# Reading the interface between a minibinder and an aminopeptidase

We begin with a helical minibinder of 65 residues, which lays its second and third helices against an aminopeptidase from Gammaproteobacteria. All the structures and binding effects here are computed, and it would take experiments to confirm them.

The target: MRKDKQQVIGEDITDDAIKLFLAVEPADDTPASLHKLVKAYRGLRIDDFVRFLDFFREAGYDLEAKNDQGEDFIALIQDQRHAEPYVEAVRAARG

The starting design: GPEEGFKEYKKYAEENFKGDPESGRKLFYKLQRMYQKYKKELAGDEEALRRIKKVYMKIMHILVH

Predicted complex (target, then binder):
């Protein structure tokens, strides 16, 4: 009998490890929601970032938070190398 | 053994890791995978599991903050 084996790189990471990015707090006046998004973007692969976004929304954080210059997550990261999947994940999470 | 592996990374992280974001991401995932591997190897040794969990979580907190 054969079982389907699915080896997905990055899915070994636990929910607890992903939720560490919900616990980060800014040291300045950056909105907490924006700070958490940027830290998760920098720290997580795309498939785990999508899981993070589910936790982020469940916790009530703001996917559209902006800094003092009116820049949201997408405005801050969209020109960075390999940012496209993360931008699309946030747009999808916004609805 | 497993504890020695984590102690090496703990020392590195405590010296204020200042690598680029890509390097930090790679270390985050490497440490998570090492932790899962060692949990399997140490199954049944609850004291060893407690010790490596403490070191692992401290390093992970350093990497995300």

Follow the binder's helix 2 first. Arg25 hydrogen bonds to the target backbone at Tyr41 and Arg42. Phe28 rests on a hydrophobic patch formed by target Ile13, Ala17, Phe21 and Leu44. Next door, Tyr29 hydrogen bonds to target Asp48 and the backbone of Arg45, while binder Gln32 reaches the target backbone at Asp12 and Ile13. On helix 3, Met57, Met60 and Val64 gather around target Leu20, and the binder's terminal His65 meets target Val24 and Lys39.

Each variant is built on the current lead, meaning the best design so far, and compared with it. Every swap is in the binder.

## The hydrophobic patch under helix 2

We start with Phe28Tyr, and predicted binding is essentially unchanged. Adding a hydroxyl shifts the binder's pose, and where phenylalanine covers target Ile13, Ala17, Phe21 and Leu44, tyrosine finds no lasting partner. The contacts do not explain why this costs so little. The starting design remains the current lead.

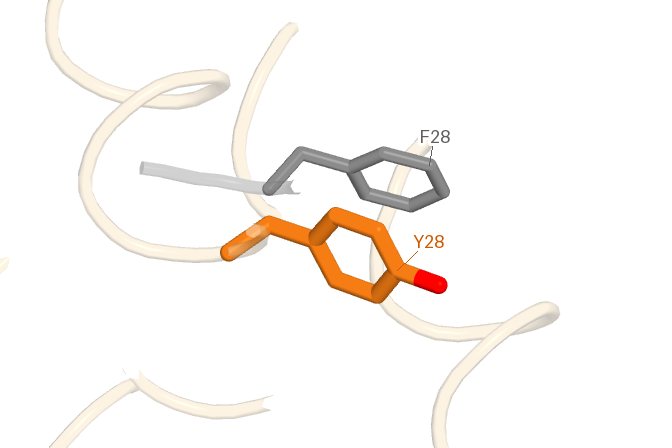
Phe28Tyr, with the old binder overlaid on the new pose, the old side chain gray and the new one orange; target residues, blue in the close-ups, are too distant to appear here. Here and below, any dashes link polar atoms that lie close in one sampled model; the text counts only contacts that most of the models share.

The pair Phe28Lys/Val64Lys is disfavored by the calculation. Both original side chains lie on nonpolar surface, Phe28 on its patch and Val64 on target Leu20, Phe21 and Val24. With two lysines, the binder cannot be placed reliably. Burying charge there is probably costly, though we cannot divide the blame between the swaps.

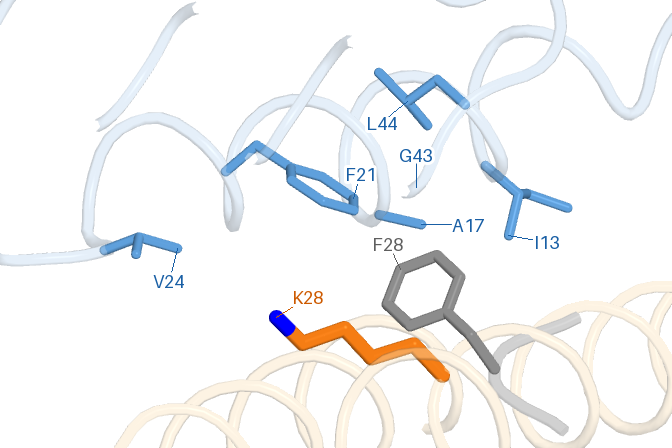
The Phe28Lys swap among target Ile13, Ala17, Phe21, Val24, Gly43 and Leu44.

With Gly24Thr, predicted binding is improved. Neither residue at this helix 2 position holds a contact with the target. The gains appear on helix 3, where Lys53 forms a salt bridge with target Asp16, Met57 leans on that same aspartate, and Tyr56 hydrogen bonds to target Thr14. Replacing a flexible glycine may steady the helix and so help indirectly. We carry Thr24 forward.

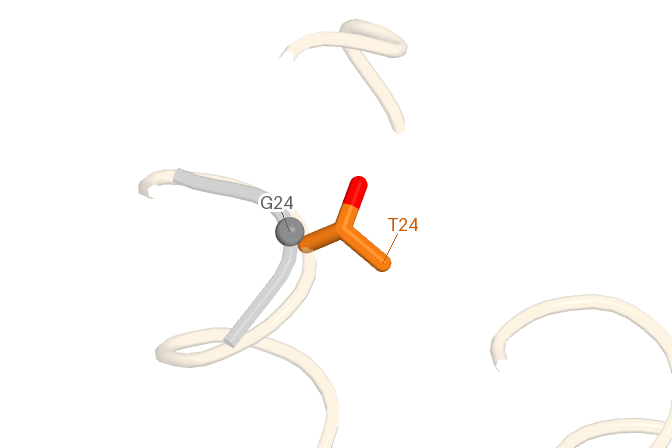
Gly24Thr, with no target residue near enough to draw.

## Polar contacts along helices 2 and 3

Arg25Gly is expected to give a much weaker binder. In the current lead, Arg25 lies along target Gly43 and Arg45 and hydrogen bonds to Tyr86 and the backbone of Leu44. Glycine has no side chain to do any of that, and no dependable pose emerges. It may loosen helix 2 as well.

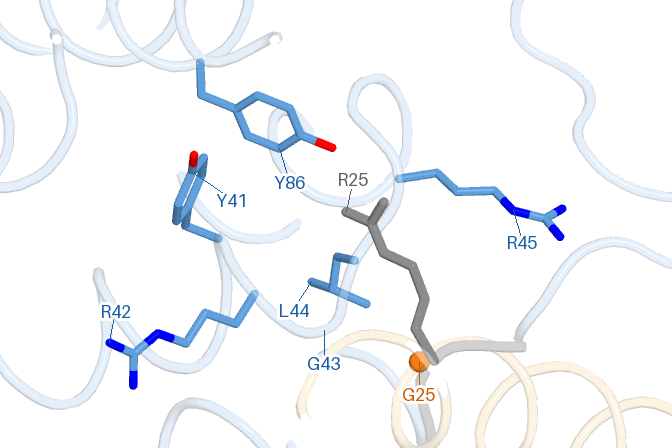
Arg25Gly beside target Tyr41 through Arg45, and Tyr86.

Over on helix 3, Tyr56His is predicted to be harmless, with no gain either. The shorter histidine drops the hydrogen bond to target Thr14. The contacts with target Asp16 also go, as does that of binder His61 with target Leu20, while binder Gln32 and Met60 pick up target Ala17 and Leu20 respectively. Either the new packing compensates or those polar contacts are worth little. We keep Tyr56.

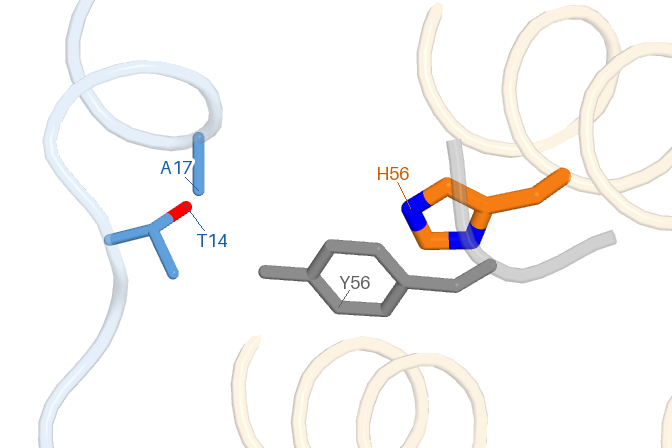
Tyr56His near target Thr14 and Ala17.

Back on helix 2, Arg25Met is inferior by the score. Methionine is long enough to rest against target Gly43 and Leu44, but it cannot supply arginine's hydrogen bonds to the Leu44 backbone and Tyr86. Binder Tyr29 also slips off target Leu44. The penalty is milder than with glycine, which suggests that arginine's long stem and its polar tip both contribute.

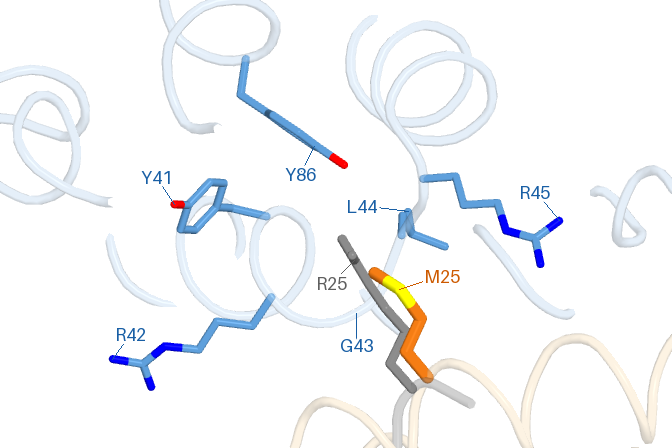
Arg25Met with target Tyr86 and the stretch from Tyr41 to Arg45.

Tyr29Ala is predicted to be very harmful. The tyrosine, also on helix 2, sits against target Leu44, Arg45 and Asp48, hydrogen bonding to Asp48 and the Arg45 backbone. Cut back to a methyl group, it presumably loses both packing and polar partners, and the binder's placement becomes uncertain.

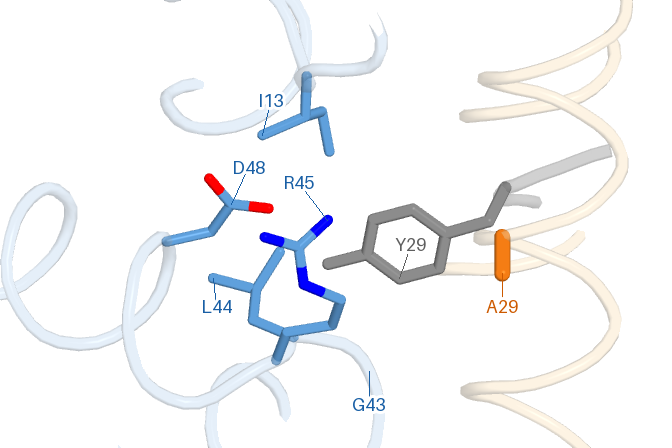
Tyr29Ala facing target Ile13, Gly43, Leu44, Arg45 and Asp48.

Now take Tyr29Phe: predicted binding is sharply reduced. The ring survives and only the hydroxyl is removed, yet again there is no trustworthy pose. This points to the hydrogen bonds with target Asp48 and the Arg45 backbone as central to what tyrosine does here. A swap that looks conservative can remove the very group an interface uses.

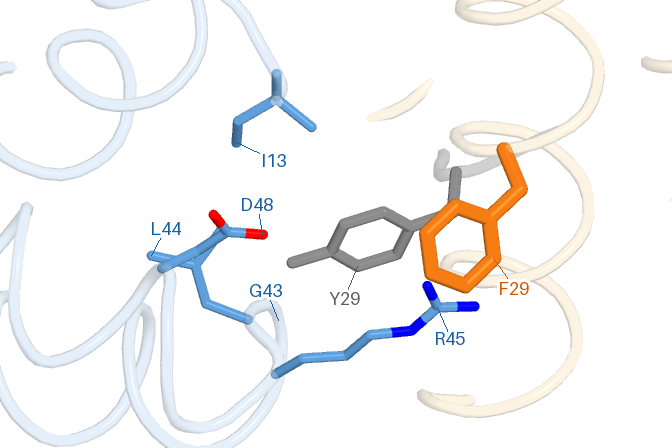
Tyr29Phe overlaid on the earlier design's pose, with target Ile13, Gly43, Leu44, Arg45 and Asp48.

The calculation strongly disfavors Arg25Lys/Phe28Gln, and it settles on no convincing complex. Lysine keeps the charge but lacks the flat, branched tip with which arginine can bond to both target Leu44 and Tyr86. Glutamine puts a polar amide where a ring lay against target Ile13, Phe21 and Leu44. Either loss could matter, and this variant does not separate them.

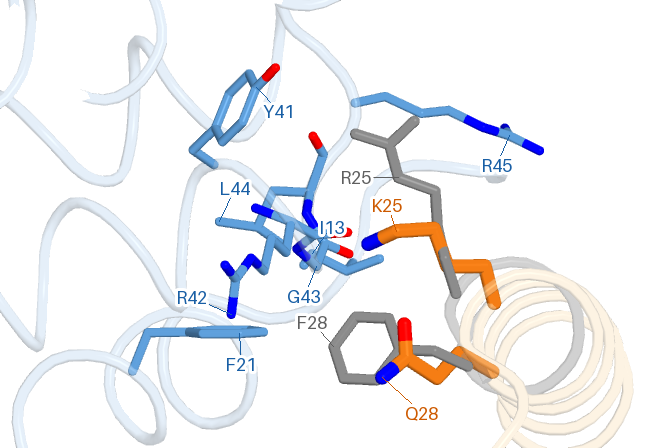
Arg25Lys/Phe28Gln overlaid on the earlier design's pose, with target Ile13, Phe21 and Tyr41 through Arg45.

## Around the rim of the interface

In the loop before helix 2, Gly19Asp reduces predicted binding. Neither residue makes a persistent target contact in this comparison. Farther away, helix 3 loses its links to target Asp16 and Thr14, while binder Met60 gains target Leu20. We saw much the same exchange at no cost with Tyr56His, so it is a poor explanation. Perhaps the loop needs glycine's backbone freedom. Gly19 stays.

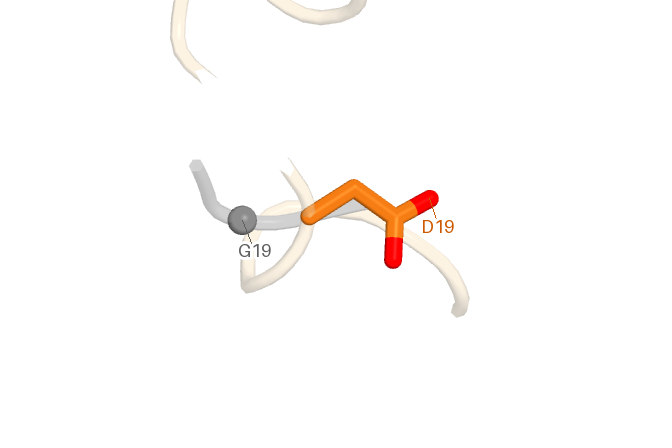
Gly19Asp, with the old binder overlaid on the new pose and no target residue within drawing range.

Near the end of helix 3, Val64Tyr comes out about level by the score. Valine touches target Leu20 and Phe21; the bulkier tyrosine keeps only Phe21, though its backbone still hydrogen bonds to target Lys39. The binder shifts, giving up its helix 3 links to target Asp16 and Thr14. In return, binder Pro21 meets target Tyr41, and binder Arg25 settles against target Leu44 and Tyr86. The trade appears even, and the current lead stands.

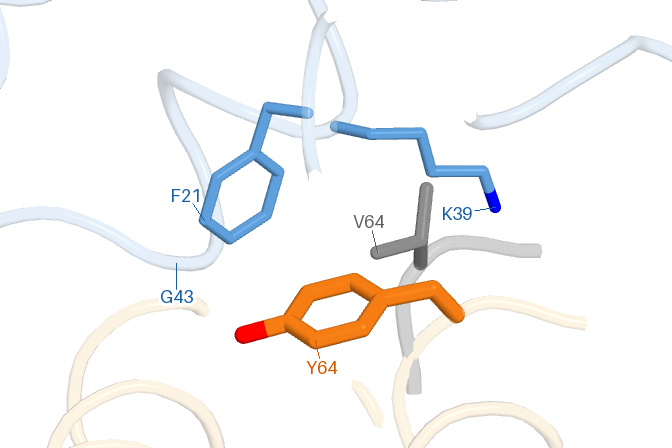
Val64Tyr, with the old binder overlaid on the new pose, beside target Phe21, Lys39 and Gly43.

Ala13Val/Val64Ile is expected to be a much stronger binder. Position 13, on helix 1, has no regular target contact before or after. Ile64, one carbon larger than valine, keeps target Leu20 and Phe21 and extends to Val24, although the backbone hydrogen bond to target Lys39 is lost. Binder Pro21, Thr24 and Arg25 gain packing against target Tyr41, Arg42 and Leu44 respectively, while helix 3 lets go of target Asp16 and Thr14.

Fuller coverage of the nonpolar surface is a plausible reason, but binder Val13 could also change how the helices fit together. Neither swap is tested alone, and both enter the current lead.

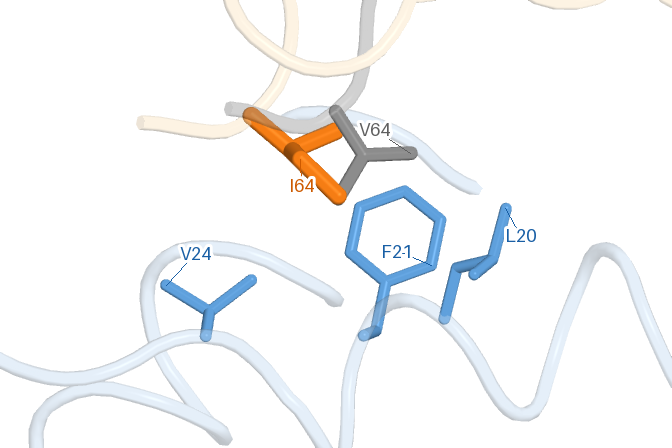
The Val64Ile swap against target Leu20, Phe21 and Val24.

One turn back along helix 3, Met60Val is favored by the calculation. Both side chains touch target Leu20, so the visible differences lie elsewhere. Binder Phe28 leaves target Leu44 and gains Ala17 and Leu20, and binder Gln36 reaches target Thr14. The more compact valine may give the ring room to reseat. Val60 is carried forward.

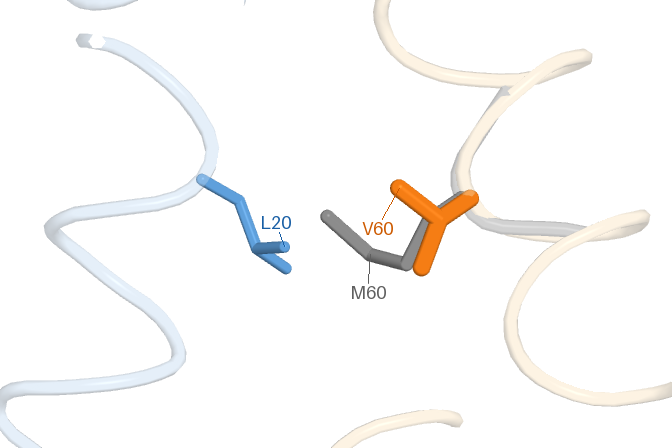
Met60Val next to target Leu20.

## The face of helix 2 and the chain end

With Arg25Val/Phe28Lys, predicted binding is greatly reduced. In the current lead, Arg25 hydrogen bonds to the target backbone at Tyr41, Arg42 and Leu44, and Phe28 covers target Ala17, Leu20 and Phe21. Valine's side chain cannot make those bonds, and lysine brings charge to a greasy surface. Both may contribute to the lack of a well-defined pose.

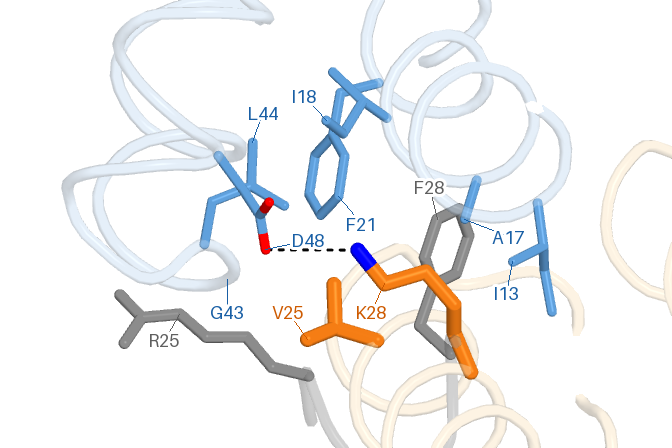
Arg25Val/Phe28Lys amid target residues including Ile13, Ala17, Phe21, Gly43 and Leu44.

At the binder's C-terminus, His65Asp leaves predicted binding about where it was. Aspartate gives up histidine's contact with target Val24 but retains the hydrogen bond to target Lys39. That bond uses the binder's backbone, which may be why the side chain matters little. The current lead keeps His65.

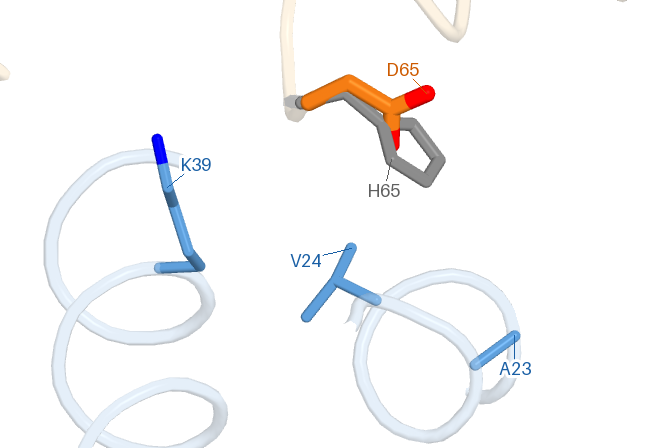
His65Asp near target Ala23, Val24 and Lys39.

Phe28Thr is far inferior by the score. Where the ring spans target Ala17, Leu20 and Phe21, threonine only grazes target Gly43, and binder Gln36 loses target Thr14. Because this swap comes alone, we can assign the penalty to position 28. Set beside the tolerated tyrosine, it suggests a need for a large aromatic side chain.

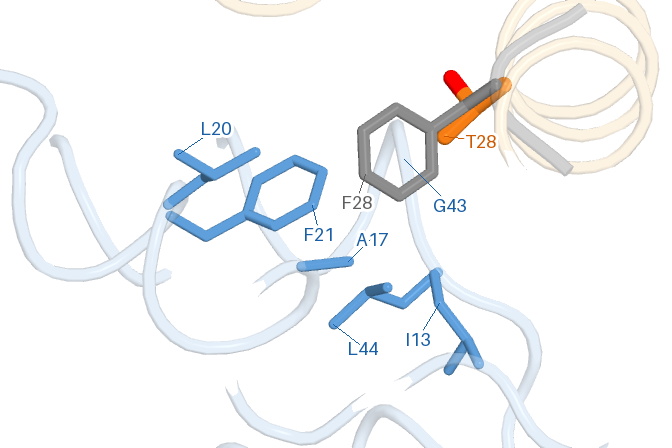
Phe28Thr with target Ile13, Ala17, Leu20, Phe21, Gly43 and Leu44.

Tyr29Arg/Tyr56Leu is heavily disfavored by the calculation. Arg29 still touches target Arg45, but it brings positive charge next to positive charge and loses tyrosine's hydrogen bonds. Position 56 merely goes from brushing target Leu20 to brushing Ala17. The pose moves, with binder Thr24, Arg25 and Phe28 gaining target Gly43, Arg45 and Leu44 respectively. Meanwhile binder Pro21 comes off target Tyr41, Arg25 loses its bond to the target Arg42 backbone, and Phe28 leaves target Leu20. The earlier single swaps make position 29 the likelier cause, though this pair cannot prove it.

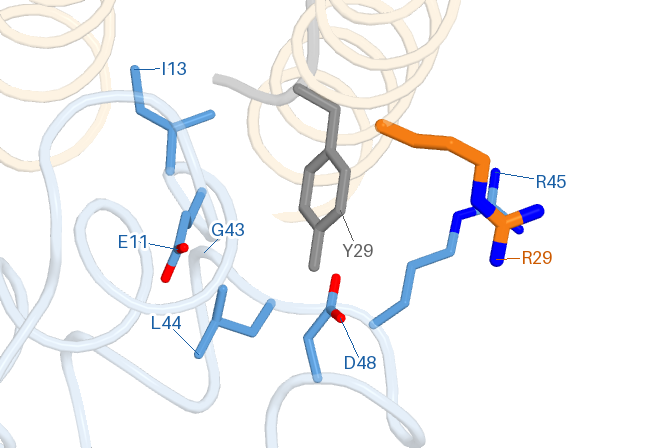
The Tyr29Arg swap among target Glu11, Ile13, Gly43, Leu44, Arg45 and Asp48.

## The interface as a whole

The best design of the series carries Ala13Val/Gly24Thr/Met60Val/Val64Ile. It is far superior to the start by the score, and its interface is predicted with confidence.

Its sequence: GPEEGFKEYKKYVEENFKGDPESTRKLFYKLQRMYQKYKKELAGDEEALRRIKKVYMKIVHILIH

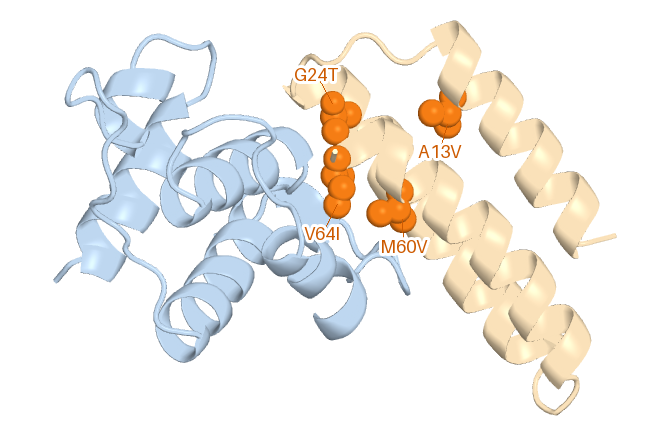
The whole final complex, with the target pale blue, the binder pale orange and the side chains that differ from the start as orange spheres.

So what does this target want from a binder? The predictions favor an interface carried by positions 25, 28 and 29 of helix 2. At 25 they favor arginine, whose tip can hydrogen bond to the target backbone at Tyr41, Arg42 and Leu44. At 28 they favor an aromatic ring, with phenylalanine covering target Ala17, Leu20 and Phe21. At 29 they favor tyrosine, hydroxyl included, facing target Asp48 and the Arg45 backbone.

Around those anchors, the calculation favors branched nonpolar side chains on helix 3: valine at 60 against target Leu20, and isoleucine at 64 across target Leu20, Phe21 and Val24, the latter tested only alongside binder Val13. It also prefers threonine to glycine at binder position 24, within the helix, but glycine to aspartate at 19, in the loop. Binder positions 56 and 65 look more forgiving, and the salt bridge to target Asp16 appears dispensable.

The predictions argue against taking the hydrogen-bonding groups off binder Arg25 or Tyr29, and against shrinking Phe28 to a small polar residue. With less certainty, because those swaps come in pairs, they also argue against putting charge on the hydrophobic patch or adding another positive side chain beside target Arg45.